The binder, a nanobody, covers a patch of a plant 3'(2'),5'-bisphosphate nucleotidase where a strand and the glycine-containing loop that follows it lie beside a helix rich in charged residues. Nothing here is measured: every structure and every effect on binding comes from a computational prediction.

The target sequence is: MEPLHRKNKPISWLKSAIPVRVSSVDNPALATFCEPVEKSNSSHSFTAGLAHSVGLRKEPLRVYSMVKYAAIARGDAEIFMKFARTGYKEKIWDHAAGVIIIEKAGGVVTDAGGSRLDFSKGMFLEDLDRGIIACCGAKLHERIVGAVDASWNSSSL

The starting nanobody is: QVQLQESGGGLVQAGGSLRLSCTASGRTSSILSMGWFRQAPGKDREFVAAISWYEGKTDNAGSVKGRFTISRDNAKNTVYLQMNSLKPEDTAVYYCAASESYKLGVIRLYDYWGQGTQVTVSS

A model of the two together, with the target as the first chain:
């Protein structure tokens, strides 16, 4: 990219086509997580507690479900978390493209127990452990997953 | 699509040491943990030690705790098992395994397996 012009006006692609990219933020204190705005499976107090326990300091970005991986793809958030409510089944088409985006950026997507998602079992992600955690940074991802059990056990009482 | 190659097995006297190596090749970006399992003749395959790929967290079976140390070199896609103070009951085929999960030591979660390397500890 080298869009330098000698005229007094910036090149047009710079203003309207500023490249978006997955964030490279790996420091928990500088990372932003996103979560569903309207479909809490565990209260936002649960995700806030989990975030606090791993050192996240920034306010969450609450988004409609269709925006979730797009927020990460644009660099607006580093982390997506969703914990399924009882009986909810995740559809494979809501996640397949987002997983590709995260993994191409060097990140990881797993269920809350730390296993990668299995897209081979029909329309739904079967055997999903509690929910989905996606992060564009692999080390930060493992840290978040490693903290789930403690937060889950204390909140389920 | 992930291949695992063990090396470093052999014959050693009780009290001795060995270091096993396991190198992963193929689609290694899917790996989230690696570990070692062992199987003595006539017994079930059992967990020995495992390490998570990114944070380097480790877990060891109680029978080898304090004697065996697992470590990794991510640049070489390699894990090592340093086995000290070896006992005749450590005699087994040692298998390297890799998982697409961070859960350490859960045998059913290990998707990829090496062919094994024999460790024999003589009394």

Numbering runs sequentially along each chain, not by an antibody scheme. At the start, the binder's CDR1 meets target V108 and R116, CDR2 rests on the helix around target E142, and CDR3 follows the target loop from G113 to R116. Each design is made from the running best, initially this starting nanobody.

What is the predicted effect of S101L with K103R on binding to the target? It is unfavourable: binding is predicted to suffer, and both mutations are dropped. In CDR3, S101 hydrogen-bonds to target S115, and K103 forms a salt bridge with target D129. Leucine lacks the hydroxyl, while arginine keeps the charge but changes its reach. The design cannot be placed reliably on the target, and either mutation could be responsible.

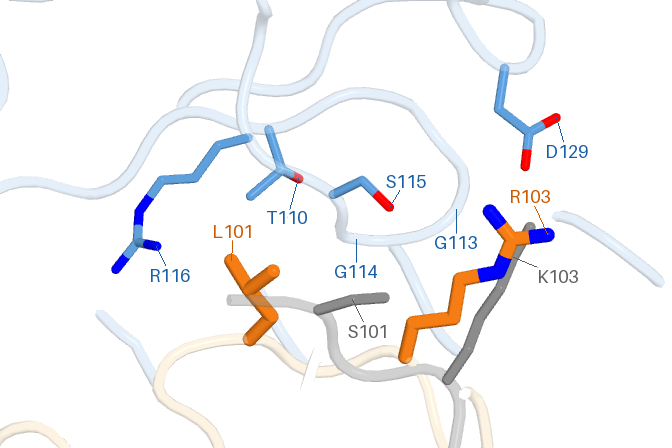
S101L and K103R are shown near target S115 and D129, with old side chains gray, new ones orange and target residues blue. Throughout, dashed lines are the polar contacts of just the one model drawn; only those that persist from model to model count as bonds in the text.

Does Y54I impair predicted binding? Yes, modelled binding is impaired, so tyrosine stays. This CDR2 residue lies against target A138 and makes a backbone hydrogen bond to target E142. The new contacts are uncertain, but branched isoleucine probably cannot cover the helix as a flat ring does.

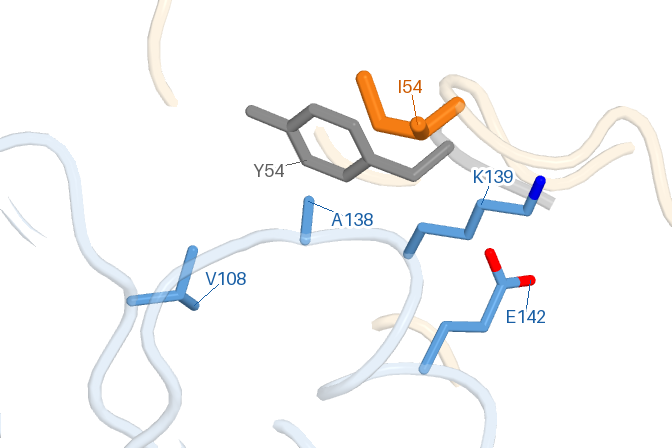
Y54I is shown with target V108, A138, K139 and E142.

Would you expect S29K to loosen the binder's hold? Yes, the predicted hold loosens, and the starting nanobody remains the running best. S29 in CDR1 makes a backbone hydrogen bond to target R116, which lysine could in principle keep. No dependable pose emerges, so the contacts leave this loss unexplained.

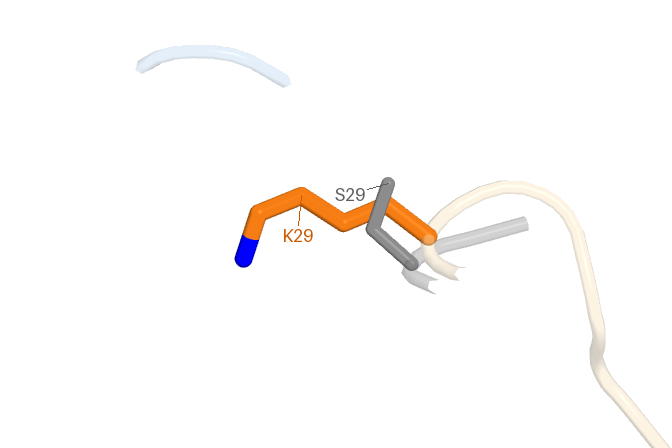
S29K is shown with no target residue near enough to draw.

Is the design with S30R and G105R a worse binder than the running best? No, it is predicted to bind better, and both mutations carry forward. S30 in CDR1 offers only a backbone hydrogen bond to target R116. R30 keeps that bond, lies against R116 and reaches target E103 for a salt bridge, which plausibly outweighs having two positive side chains close together. Position 105 in CDR3 makes no lasting contact before or after, though its contribution cannot be separated.

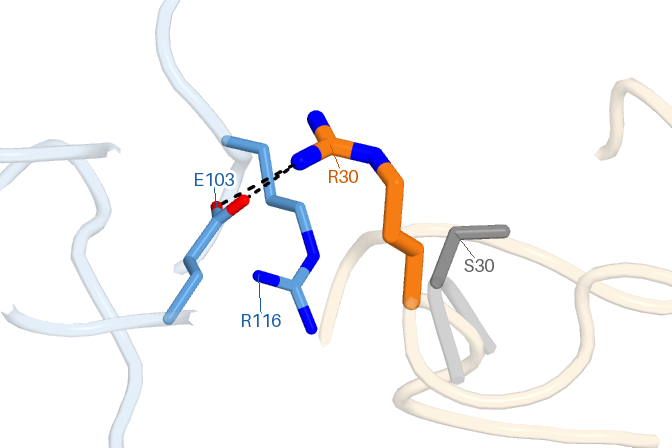
S30R is shown with target E103 and R116.

How would you characterise the effect of Y102F? It is strongly unfavourable: predicted binding suffers greatly, and the mutation is discarded. Y102 in CDR3 pairs its backbone with that of target G114, nestles against target H141, E142 and V145, and hydrogen-bonds to H141. Phenylalanine removes only the hydroxyl, yet the binder no longer settles into a clear position. This suggests that the site favours a ring with a polar tip.

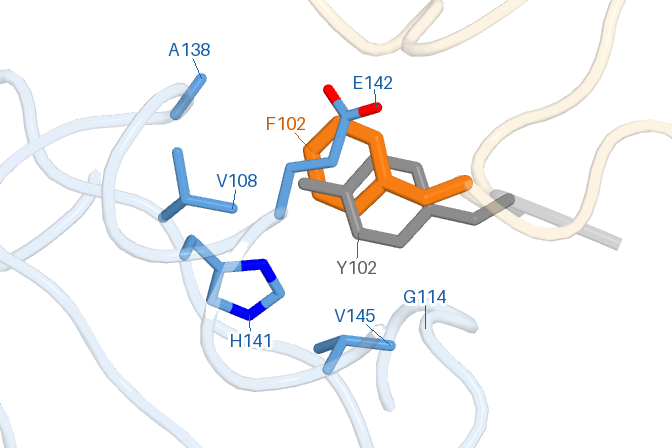
Y102F is shown among target G114, H141, E142 and V145.

Do S29D and L32Y together impair predicted binding? Yes, severely, and neither is kept. In the running best, S29 only grazes target R116, while L32, also in CDR1, sits against target V108 and R116. Tyrosine may be too bulky there, but the new arrangement is unresolved and aspartate may share the blame.

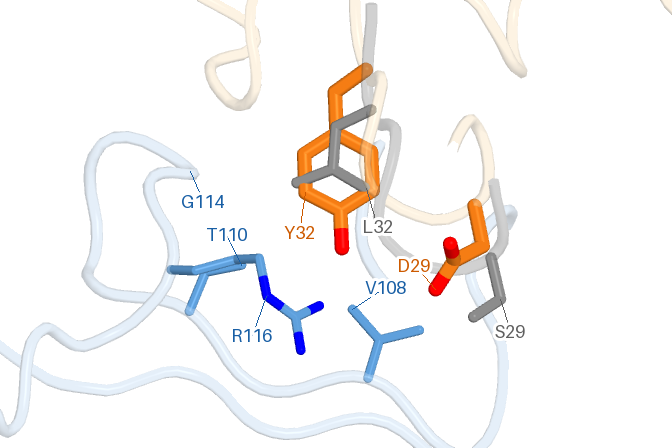
S29D and L32Y are shown with target V108, T110, G114 and R116.

Would you expect R30K with L32F to loosen the hold? Yes, the modelled hold loosens sharply, so the running best stands. Lysine is shorter than arginine and may struggle to bridge to target E103, while rigid phenylalanine may fit poorly where leucine meets target V108 and R116. Without a trustworthy pose, both explanations remain inferences.

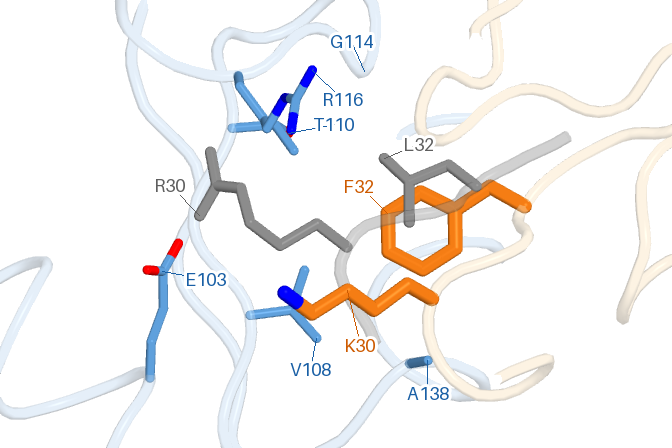
R30K and L32F are shown with target E103, V108 and R116.

Is the nanobody a worse binder after S52D? Yes, it is predicted to bind far worse, and serine stays. S52 in CDR2 hydrogen-bonds to target E142. The design has no reliable placement, but replacing a hydrogen-bond donor with a negative charge beside glutamate would likely turn attraction into repulsion.

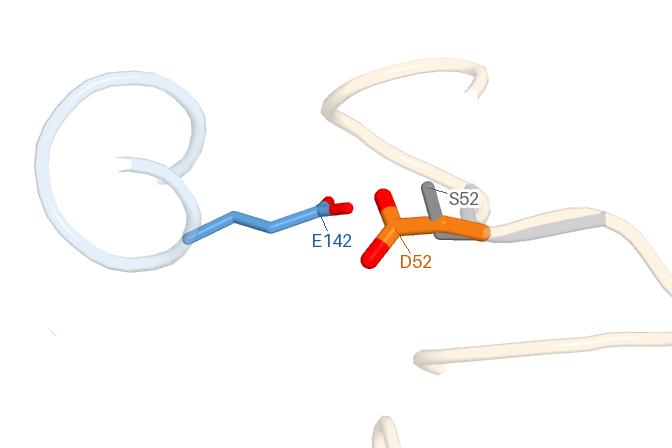
S52D is shown laid onto the earlier design's pose, beside target E142.

What effect do S29Y and L32M have on predicted binding? A very unfavourable one: it suffers heavily, and both are dropped. A large ring replaces the serine that brushes target R116, and flexible methionine replaces the branched leucine against target V108 and R116. The new contacts cannot be established, but keeping position 32 hydrophobic is evidently not enough in this pair.

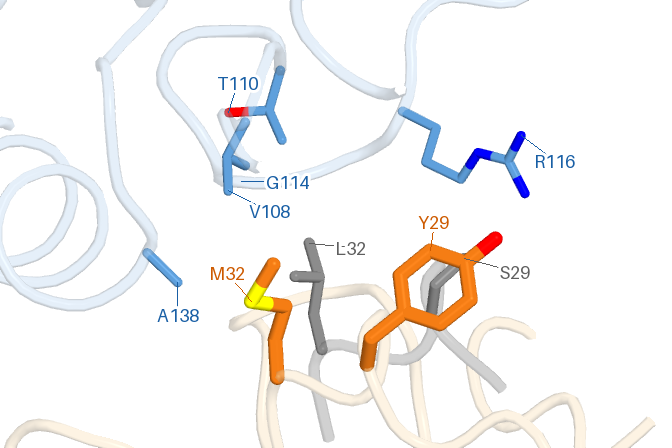
S29Y and L32M are shown with target V108, T110 and R116.

Does L32I with E100M impair binding? Yes, computed binding is greatly impaired, and the running best is unchanged. Isoleucine shifts the branch point of the side chain touching target V108 and R116. E100 in CDR3 lies against R116 and pairs backbones with it, so methionine removes a negative charge beside a positive one. Either change could matter, and the pose is too uncertain to decide.

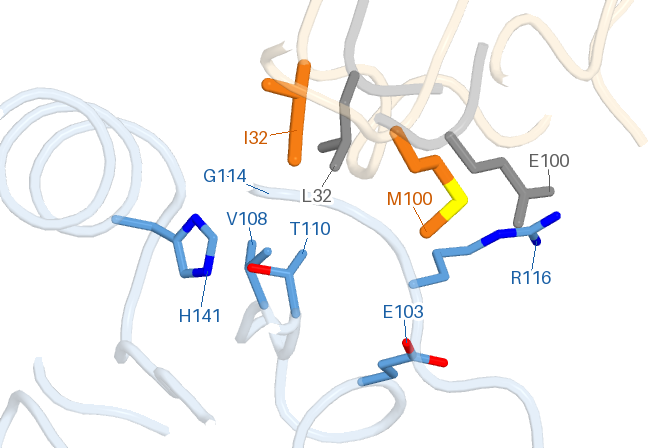
L32I and E100M are shown with target V108, G114 and R116.

Would you expect E55L with R108E to loosen the hold? No, the predicted hold tightens, and this design becomes the running best. Like E55, L55 in CDR2 touches target K139 and E142 and makes a backbone hydrogen bond to E142. It also reaches target R143, and binder Y54 gains contact with K139. Leucine plausibly suits the hydrocarbon stems of these charged residues while removing repulsion from E142. Binder position 108 in CDR3 has no stable contact either way, but its charge reversal may also contribute.

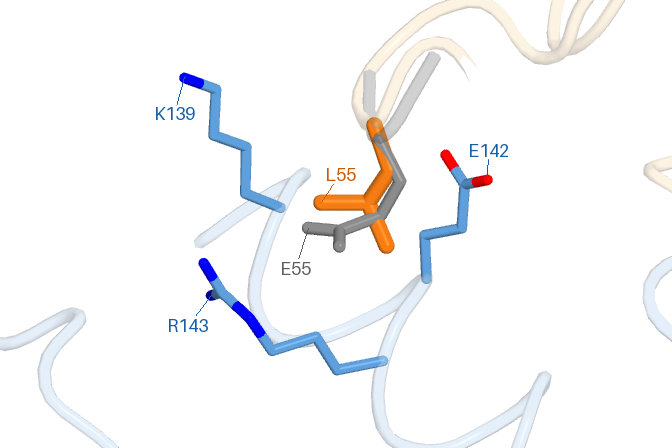
E55L is shown with target K139, E142 and R143.

Does L109R make a worse binder than the running best? Yes, it is predicted to bind worse, and leucine is retained. Either side chain at this CDR3 position only skims target S115, but with arginine, binder S101 loses its hydrogen bond to S115. The harm may therefore be indirect, through a shift in CDR3.

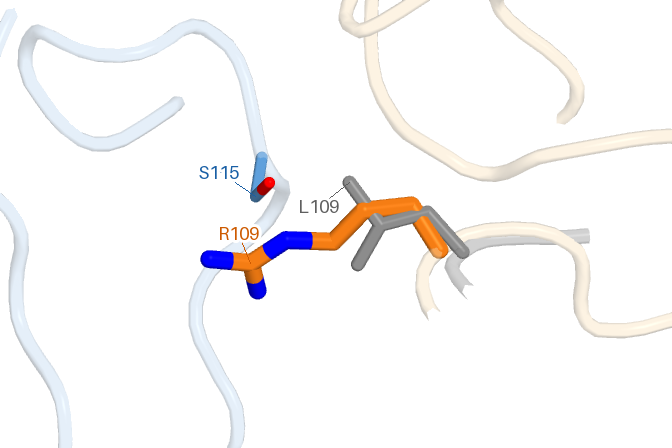
L109R is shown beside target S115.

How would you characterise L32F combined with S52R? It is highly unfavourable: modelled binding falls steeply, and neither mutation survives. Both enlarge a side chain at the interface, one against target V108 and R116, the other where serine hydrogen-bonds to target E142. Crowding is a reasonable guess, though there is no convincing pose to confirm it.

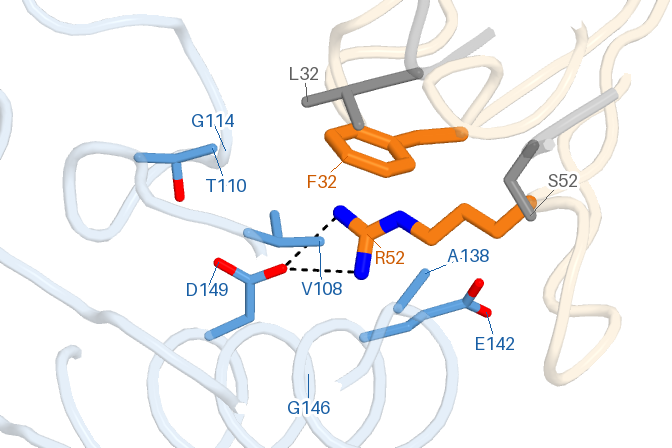
L32F and S52R are shown with target V108, E142 and D149.

Does D111R impair binding? No, it improves predicted binding and joins the running best. Neither aspartate nor arginine at this CDR3 position keeps up any contact with the target, so the contacts do not explain the gain. An effect on loop shape or overall charge is possible.

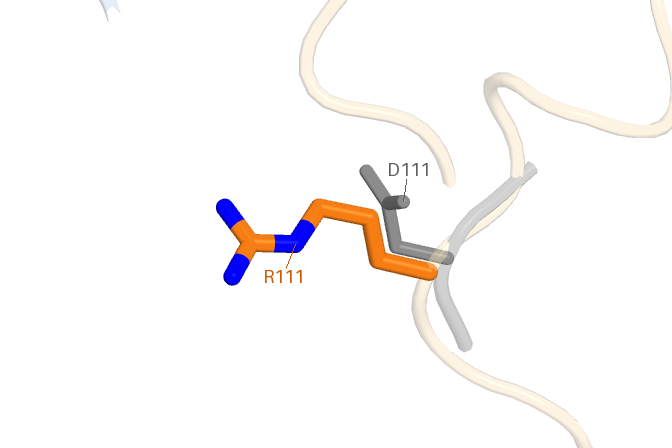
D111R is shown with no target residue close enough to appear.

Would you expect S101N to loosen the hold? Yes, the computed hold loosens greatly, and serine stays. S101 sits against target S115 and hydrogen-bonds to it, between two binder residues that pair backbones with the target loop. The new contacts are unclear, but asparagine, though still polar, is probably too large for so close an approach.

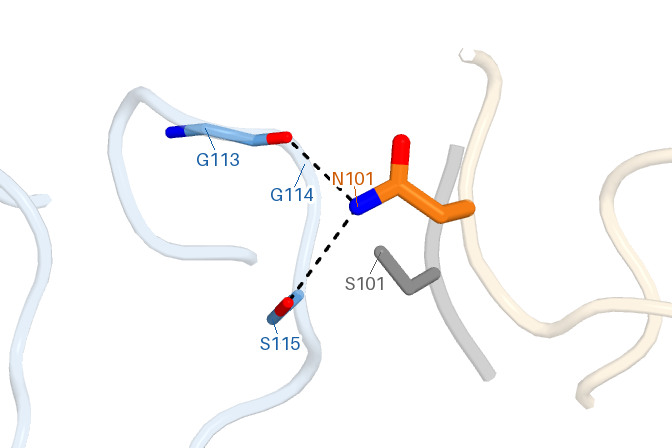
S101N is shown with target G113, G114 and S115.

Is the nanobody a worse binder after S52R alone? Yes, it is predicted to bind worse, and the mutation is dropped. Arginine rests against target E142 and forms a salt bridge with target D149, but gives up serine's hydrogen bond to E142. Binder Y102 regains its contact and hydrogen bond with target H141, which the running best lacks, while binder Y54 loses contact with target V108. The new bonds apparently do not repay the disturbed fit of CDR2.

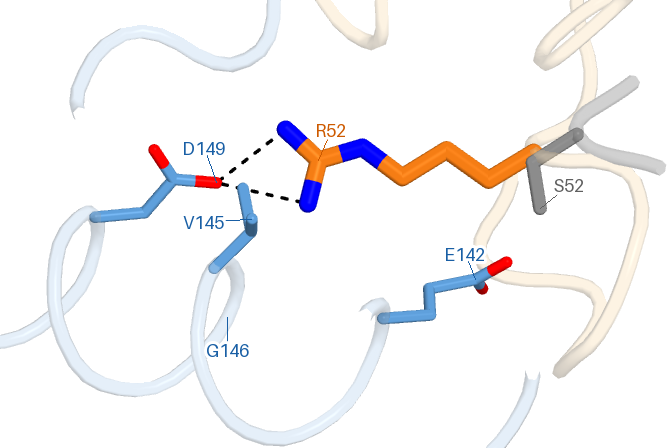
S52R is shown with target E142, V145, G146 and D149.

The best design overall carries S30R, E55L, G105R, R108E and D111R, and is predicted to bind far better than the starting nanobody, with a confidently modelled interface.

Its sequence is: QVQLQESGGGLVQAGGSLRLSCTASGRTSRILSMGWFRQAPGKDREFVAAISWYLGKTDNAGSVKGRFTISRDNAKNTVYLQMNSLKPEDTAVYYCAASESYKLRVIELYRYWGQGTQVTVSS

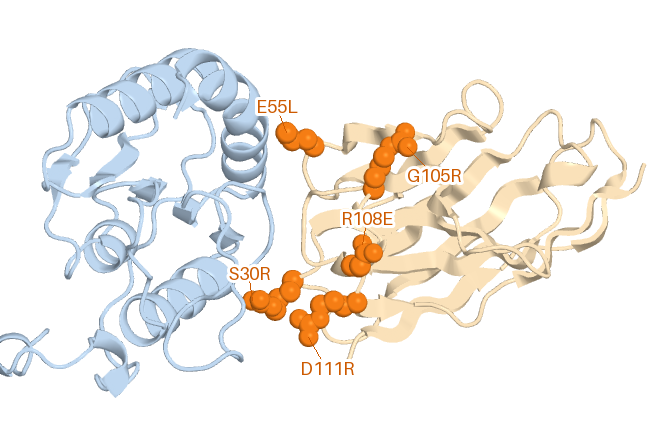
The whole final complex is shown with the target pale blue, the binder pale orange and the side chains that differ from the start as orange spheres.

Against this target, the predictions favour a CDR3 that follows the loop closely. Binder E100 and Y102 pair backbones with target R116 and G114, a small serine at 101 hydrogen-bonds to target S115, and K103 reaches target D129. Tyrosine is preferred to phenylalanine at 102, although its bond to target H141 is absent from the final design. In CDR1, they favour arginine at 30 to reach target E103, serine at 29, and leucine at 32 against target V108, though L32 is only ever changed alongside another residue. On the target helix, they favour a small hydrogen-bond donor at binder position 52, a ring at 54 and leucine at 55. They disfavour either charge at 52, larger side chains at 29 and 101, arginine at 109 and, less certainly, rings at 32.